Side-chain swaps in a minibinder for an AHH domain-containing protein

The target is an AHH domain-containing protein from Gammaproteobacteria.

Target sequence: MQAHHVIPVDIWKKHDSFFNSIGMGGSRDSIGNGIHIPGSQAAYKEGLGKGMAVFHSSKHDNYSNIVSDEISLIKDRFNAKELTAKEARIEVKKLQMDLKRRLWSGDVPKTKCGRIY

Starting binder: DRELMEILTALHEAAGKIQDVLQDDDMAKSAASAGEATGGAPLSPAERRFYESLYRMLKEMIRAVQRLL

In silico complex, binder last:
Amino acid sequence: MQAHHVIPVDIWKKHDSFFNSIGMGGSRDSIGNGIHIPGSQAAYKEGLGKGMAVFHSSKHDNYSNIVSDEISLIKDRFNAKELTAKEARIEVKKLQMDLKRRLWSGDVPKTKCGRIY
Amino acid sequence: DRELMEILTALHEAAGKIQDVLQDDDMAKSAASAGEATGGAPLSPAERRFYESLYRMLKEMIRAVQRLL
Repeated sequence: MQAHHVIPVDIWKKHDSFFNSIGMGGSRDSIGNGIHIPGSQAAYKEGLGKGMAVFHSSKHDNYSNIVSDEISLIKDRFNAKELTAKEARIEVKKLQMDLKRRLWSGDVPKTKCGRIY
Repeated sequence: DRELMEILTALHEAAGKIQDVLQDDDMAKSAASAGEATGGAPLSPAERRFYESLYRMLKEMIRAVQRLL
């Protein structure tokens, strides 16, 4: 099992000024952005009886693009003043929880072997 | 299994809410905002320590549940 960034580091960096503006500066490595999932196919196979649905072992551009698009939607609403900073922070935390549920259930782009891509 | 995942979800949600209280406090003190008397007032040092302790406890509970998965 390895810790994995739910919002990937490169996506966080792409939107860094937004996260800072809503009070999430420094939250990239917090437990709210972390999930423990298998880091190899071997560890994934050991975890199948425990409900593990995916593993992470390589670059995952499709997952990252989905995350970046979701962040952009929240950022657009914040920049349009449709959301306050607190409301936008709550939306990001809801997104992080939704992504965790999807990773736990395997509802993300993945290979037949369970690798996130 | 499903019950552990539901517990883990609830713990992450609770931790997020406590972290939001701490983030509100960080922003209030950083902005030097003195006028937020209702609900948005900066935390006292004792209040800050209380919420920090709750956050630490929730993080340890999350780690414990994750070890069972």

All structures and binding effects here are computed predictions, not laboratory measurements.

Q: Does the binder mutant p.Asp20Glu represent an improvement in binding?

A: No, it is a predicted regression. The binder's Asp20, on its first helix, forms salt bridges with target Lys86 and Arg89. Glutamate keeps the charge and adds length, but the mutant cannot be placed reliably on the target, so the cause is unclear.

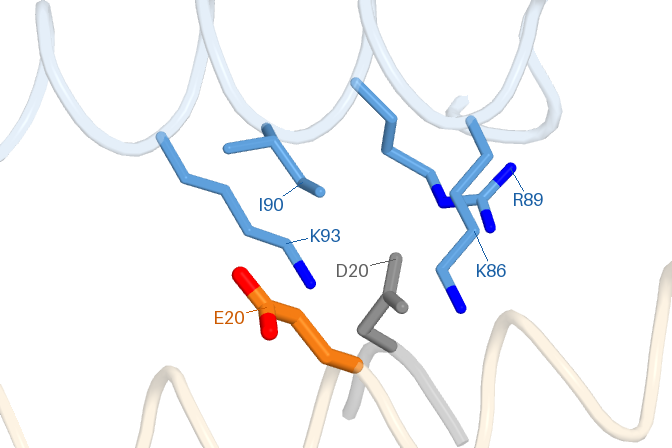
The p.Asp20Glu swap, with the old side chain gray, the new one orange, and target Lys86, Arg89, Ile90 and Lys93 blue. Here and below, any dashes link polar atoms that lie close in one sampled model; only those that persist from model to model count as bonds in the text.

Q: What's the binding outcome of p.Met5Gly, p.Gln66Phe and p.Leu69Gly together?

A: A predicted reduction, with no dependable pose. Binder Met5 had rested against target Trp104, while Gln66, on the binder's second helix, had hydrogen-bonded to target His36. Glycine removes side-chain packing and can loosen helices, which may contribute.

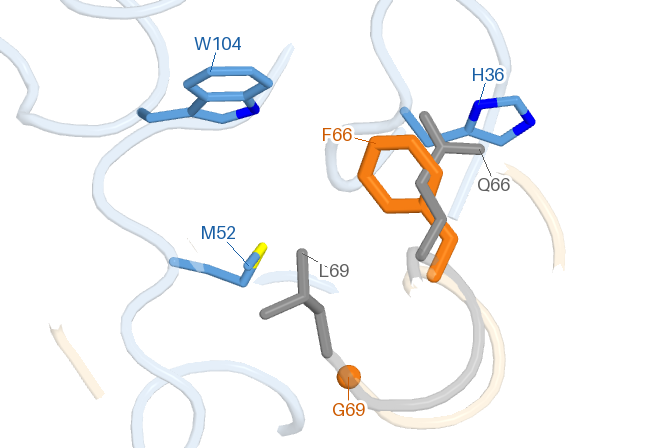
p.Gln66Phe and p.Leu69Gly, overlaid on the earlier pose, near target His36, Met52 and Trp104.

Q: Does p.His12Leu with p.Tyr55Thr reduce binding?

A: Yes, it reduces modelled binding and leaves the pose uncertain. Binder His12 had touched target Met97 and hydrogen-bonded to Lys100, whereas binder Tyr55 only grazed the target. Leucine's side chain cannot make that bond, a possible cost.

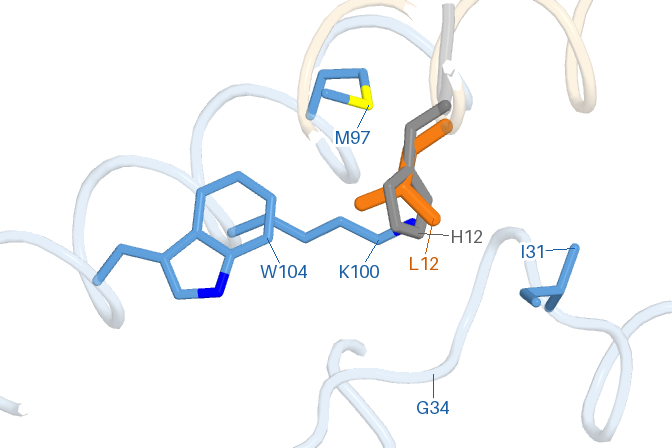
p.His12Leu, overlaid on the earlier pose, near target Met97 and Lys100.

Q: Does p.Ile62Glu compromise recognition of the target?

A: Yes, predicted recognition is compromised. Ile62, on the binder's second helix, had leaned against target Ile31. No trustworthy pose emerges, but a charged carboxylate probably suits this greasy neighbour poorly.

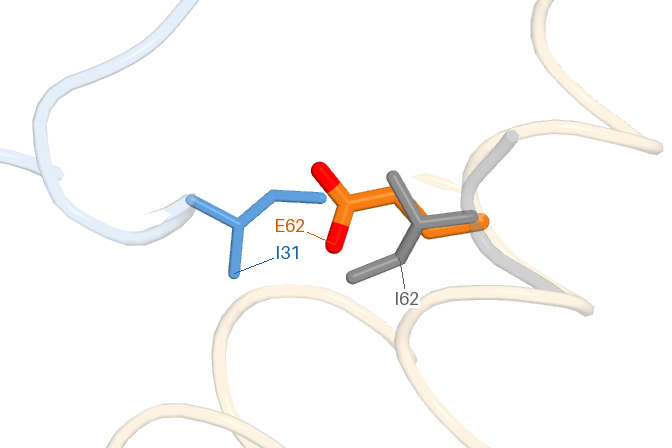
p.Ile62Glu, overlaid on the earlier pose, beside target Ile31.

Q: Do p.His12Met, p.Met27Asp and p.Lys59Ser confer improved recognition?

A: No, computed recognition worsens. Besides replacing His12, this puts a charge where binder Met27 met target Ile22, Gly23 and Ala85, and shortens binder Lys59, which lay against target Ile31. The new contacts are uncertain, and any of the swaps could be responsible.

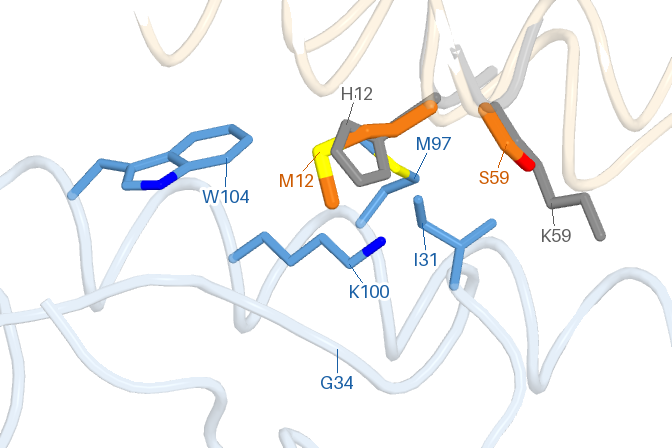
p.His12Met and p.Lys59Ser, overlaid on the earlier pose, near target Ile31, Met97 and Lys100.

Q: Should p.Thr9Phe bind worse than the best design so far, still the starting sequence?

A: No, it is predicted to bind far better. Thr9, on the binder's first helix, only brushed the target, whereas phenylalanine presses against target Met97, Lys100, Arg101 and Trp104. The ring probably covers nonpolar surface that threonine could hardly reach, outweighing packing lost at binder Leu8 and Glu13. This swap is carried forward.

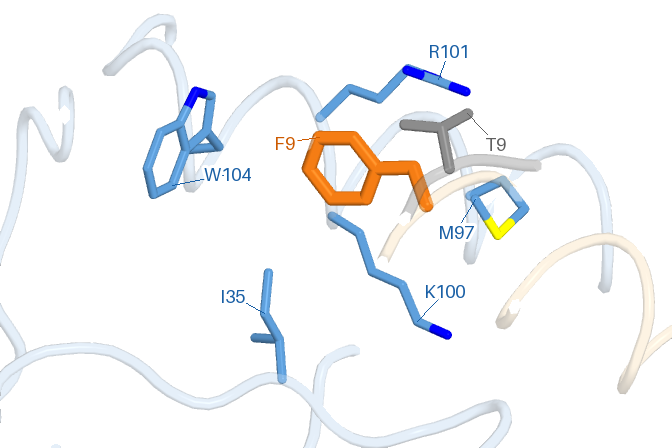
p.Thr9Phe among target Ile35, Met97, Lys100, Arg101 and Trp104.

Q: Does the mutant with p.Asp1Glu, p.Met5Trp and p.Gln23Tyr improve binding?

A: No, it is a large predicted regression, without a reliable pose. Binder Gln23 had hydrogen-bonded to target Ser27, Lys93 and the Gly23 backbone. Tyrosine may not fit that polar network, though a bulky tryptophan beside target Trp104 could also hurt.

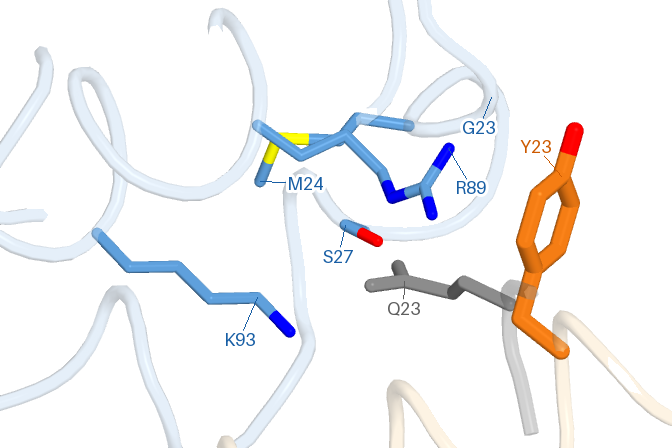
p.Gln23Tyr near target Gly23, Ser27, Arg89 and Lys93.

Q: What's the binding outcome of p.Phe9Ile with p.Asp24Pro?

A: A large computed reduction. The mutant gives up the ring against target Met97 and Trp104, as well as an acid paired with target Lys86 and Arg89. Proline may also distort the binder's first helix, but there is no credible pose to check.

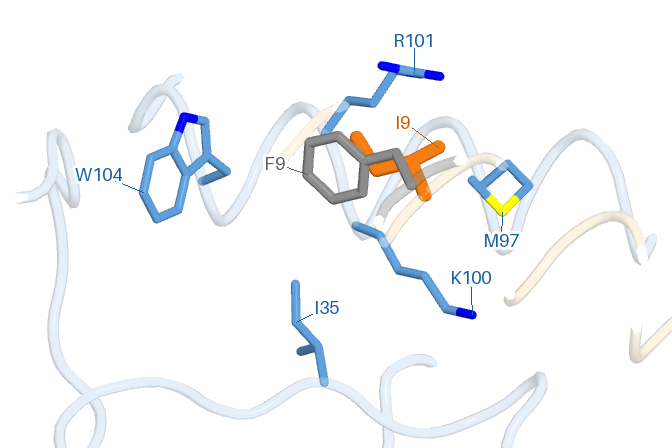
p.Phe9Ile, overlaid on the earlier pose, near target Met97, Arg101 and Trp104.

Q: Do p.Gln19Tyr, p.Ile62Tyr and p.Leu69Asn reduce binding?

A: Yes, predicted binding falls sharply. Binder Gln19 had hydrogen-bonded to target Lys93, Ile62 had touched target Ile31, and Leu69's backbone had bonded to target Lys50. Two tyrosines might crowd the interface, although their placement is unresolved.

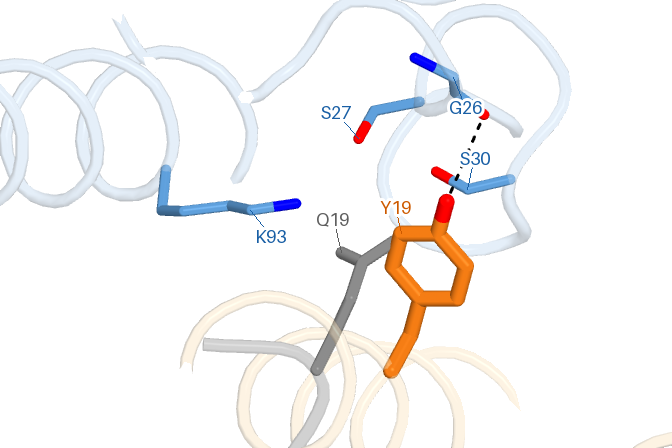
p.Gln19Tyr near target Ser27, Ser30 and Lys93.

Q: Does p.Gln19Glu with p.Asp20Thr compromise recognition?

A: Yes, modelled recognition suffers. Binder Glu19 gains a salt bridge to target Lys93 and a hydrogen bond to Ser27, but binder Thr20 merely rests on that lysine, giving up the bridges to target Lys86 and Arg89. Two hydrogen bonds involving backbone also vanish, and the losses seem to outweigh the gains.

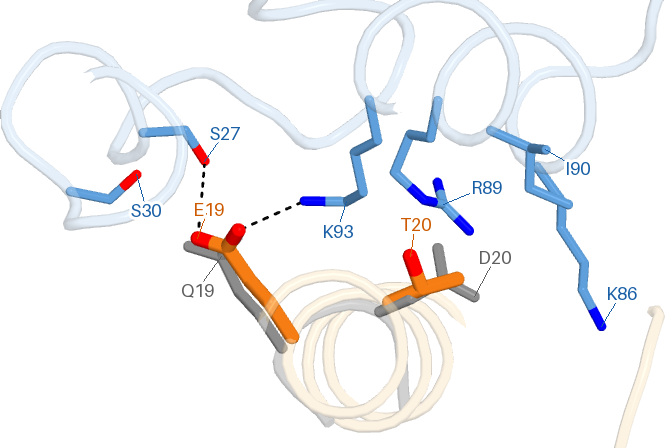
p.Gln19Glu and p.Asp20Thr near target Ser27, Lys86, Arg89 and Lys93.

Q: Does p.His12Gln with p.Asp20Thr confer improved recognition?

A: No, predicted recognition is far worse. Binder Gln12 preserves histidine's contacts with target Met97 and Lys100, while binder Thr20 again lacks the salt bridges. That suggests the missing acid matters, though a cost from glutamine cannot be excluded.

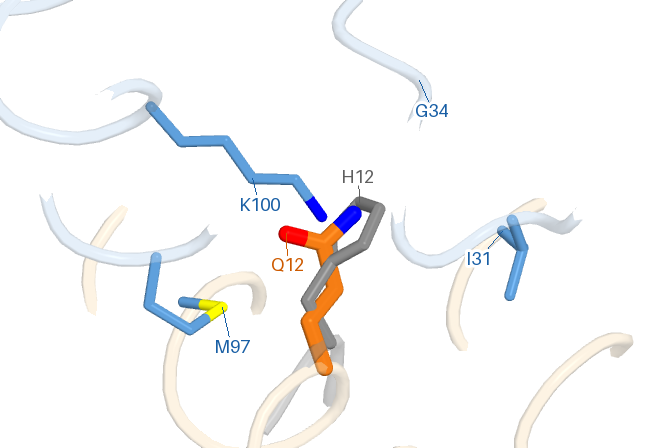
p.His12Gln near target Ile31, Met97 and Lys100.

Q: Should p.Asp1Ile with p.Glu13Arg bind worse than the best design so far?

A: Yes, it is expected to bind worse. Ile1, at the binder's tip, gains contact with target Lys50, but binder Arg13 brings a positive charge close to target Arg101. Repulsion is a plausible explanation.

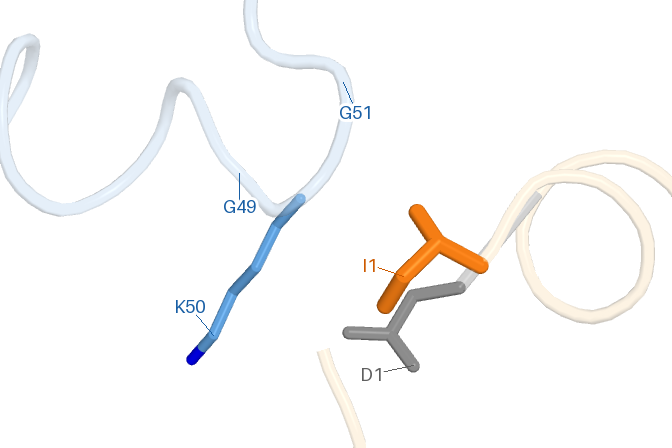
p.Asp1Ile beside target Gly49, Lys50 and Gly51.

Q: With Phe9 now in the binder, does p.Asp20Glu represent an improvement?

A: No, predicted binding is neither better nor worse. Glutamate bridges to target Lys93 as well as Lys86 and Arg89, but binder Gly16 and Gln19 lose their hydrogen bonds to Lys93. These and other shifts appear to cancel, and the swap is not kept.

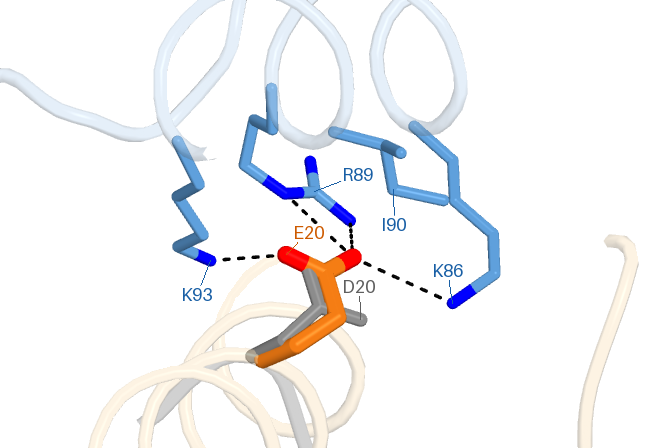
p.Asp20Glu facing target Lys86, Arg89 and Lys93.

Q: What's the binding outcome of p.Ala28Ile with p.Ser30Arg?

A: A predicted improvement. Neither first-helix position had a steady hold on the target, but binder Arg30 now hydrogen-bonds to the backbone of target Asn20. Arginine's reach may explain the gain, although binder Ile28, still without steady contact, could help indirectly. Both swaps are kept.

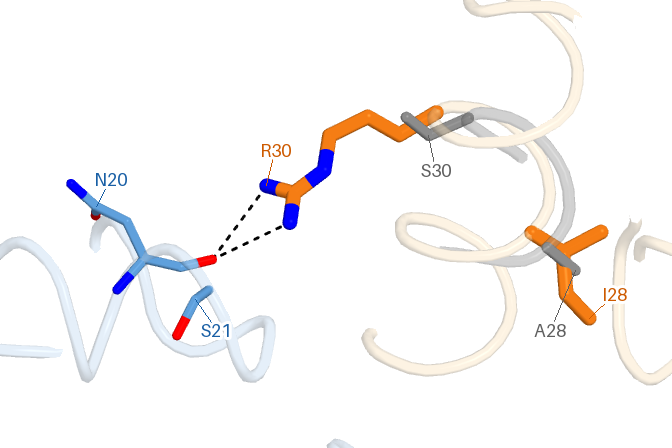
p.Ser30Arg and p.Ala28Ile with target Asn20 and Ser21.

Q: Does p.Gln23Glu reduce binding?

A: Yes, it reduces computed binding. Binder Glu23 gains salt bridges to target Arg89 and Lys93 but loses the hydrogen bond to the target's Gly23 backbone, and binder Asp24 parts from target Lys86. The site may prefer an amide, which can donate hydrogen bonds as well as accept them.

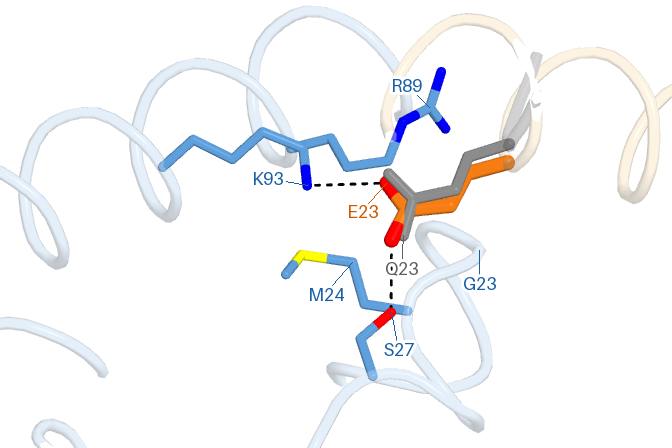
p.Gln23Glu near target Gly23, Ser27, Arg89 and Lys93.

Q: Do p.Met5Ser, p.Gln19Glu and p.Asp20Glu compromise recognition?

A: No, predicted recognition improves. Binder Glu19 forms a salt bridge with target Lys93, where glutamine made a hydrogen bond, and also bonds to target Ser30. Binder Glu20 adds Lys93 to aspartate's two partners. Binder Ser5 still touches target Trp104, joined by binder Leu8, and Phe9 reaches target Ile35. Charge pairing and closer packing may both contribute, and all three swaps are kept.

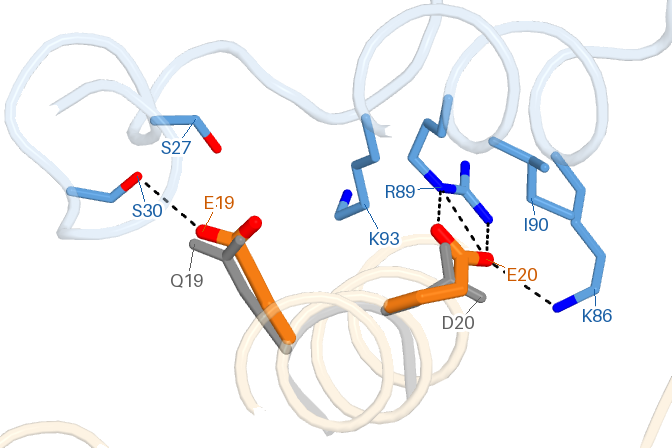
p.Asp20Glu and p.Gln19Glu near target Ser30, Lys86, Arg89 and Lys93.

Q: Does p.Glu6Ile with p.Glu19Lys confer improved recognition?

A: No, modelled recognition worsens greatly. Binder Glu6 had no lasting target contact, whereas Glu19 was paired with target Lys93. Reversing that charge probably turns attraction into repulsion, though the pose is too uncertain to show it.

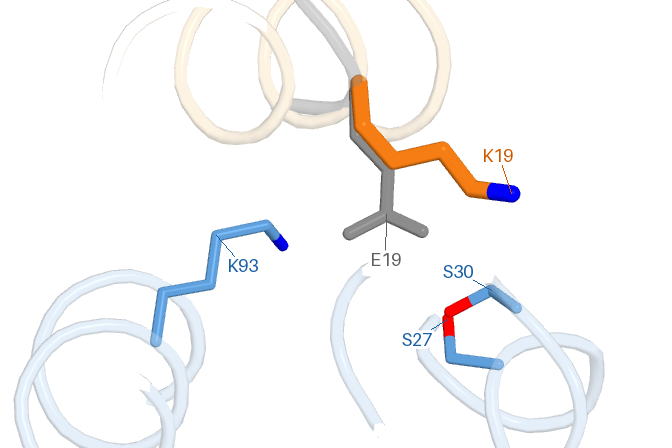
p.Glu19Lys, overlaid on the earlier pose, near target Ser27, Ser30 and Lys93.

Q: Should p.Asp24Gln with p.Gln66Tyr bind worse than the best design so far?

A: No, it is expected to bind about the same. Binder Tyr66 extends glutamine's contact with target His36 to Met1, Ile35 and Trp104, and bonds to the His36 backbone. Meanwhile, binder Gln24 trades two salt bridges for a hydrogen bond to target Arg89. The effects may offset each other, and neither swap is kept.

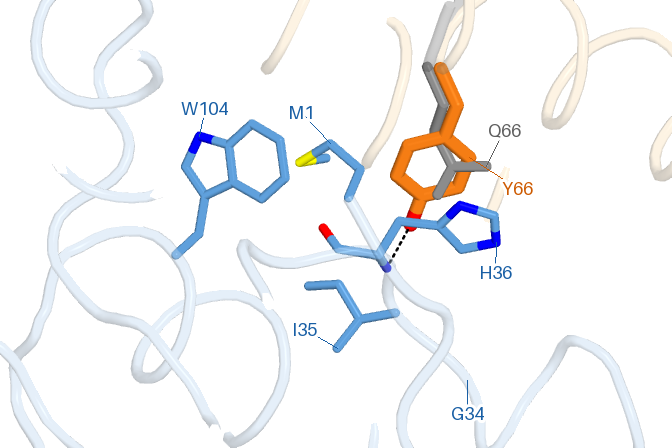
p.Gln66Tyr among target Met1, Ile35, His36 and Trp104.

Q: Does the mutant with p.His12Leu and p.Ile62Leu represent an improvement?

A: No, it is a large predicted regression. Binder Leu62 still meets target Ile31, but Leu12 keeps only target Met97, losing Ile31 and the hydrogen bond to Lys100. Binder Phe9 also leaves target Met97, and binder Glu19 leaves target Lys93. Losing histidine looks the likelier cause, though it is never swapped alone.

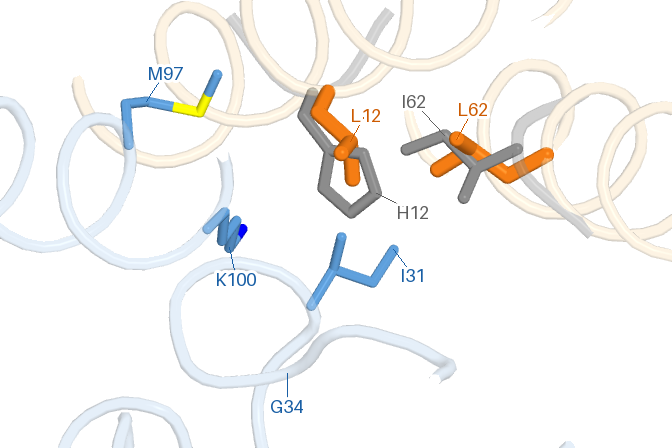
p.His12Leu and p.Ile62Leu near target Ile31, Met97 and Lys100.

The best design overall carries p.Met5Ser, p.Thr9Phe, p.Gln19Glu, p.Asp20Glu, p.Ala28Ile and p.Ser30Arg. It is predicted to bind far better than the start, with a confidently modelled interface.

Final binder: DRELSEILFALHEAAGKIEEVLQDDDMIKRAASAGEATGGAPLSPAERRFYESLYRMLKEMIRAVQRLL

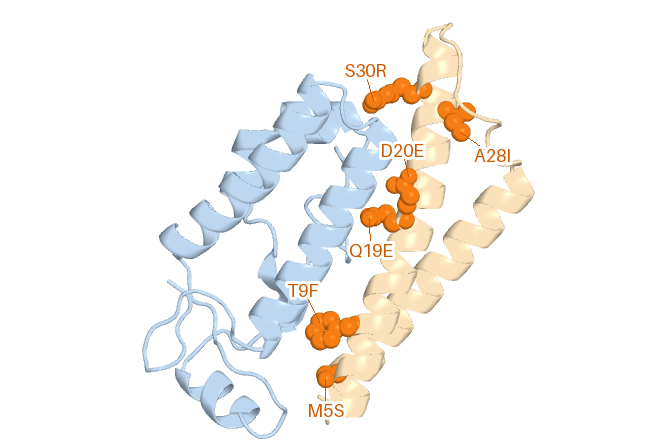
The final complex, with the target pale blue, the binder pale orange, and side chains that differ from the start as orange spheres.

Against this target, the predictions favor a first helix that combines nonpolar packing with negative charge. The clearest preference is for phenylalanine at binder position 9, against the target's Met97 and Trp104 patch. Acids at binder positions 19, 20 and 24 complement target Lys86, Arg89 and Lys93, although the choice of aspartate or glutamate at 20 depends on the surrounding sequence.

They also favor keeping the binder's hydrogen-bonding His12 and Gln23, and a hydrophobic Ile62 against target Ile31. Binder Arg30, tested only alongside Ile28, extends the interface to target Asn20. Acids at binder positions 23 and 62 are best avoided. With less certainty, because the swaps come in combinations, so are positive charges at 13 and 19, leucine at 12, threonine at 20, proline at 24, and tyrosine at 19, 23 or 62.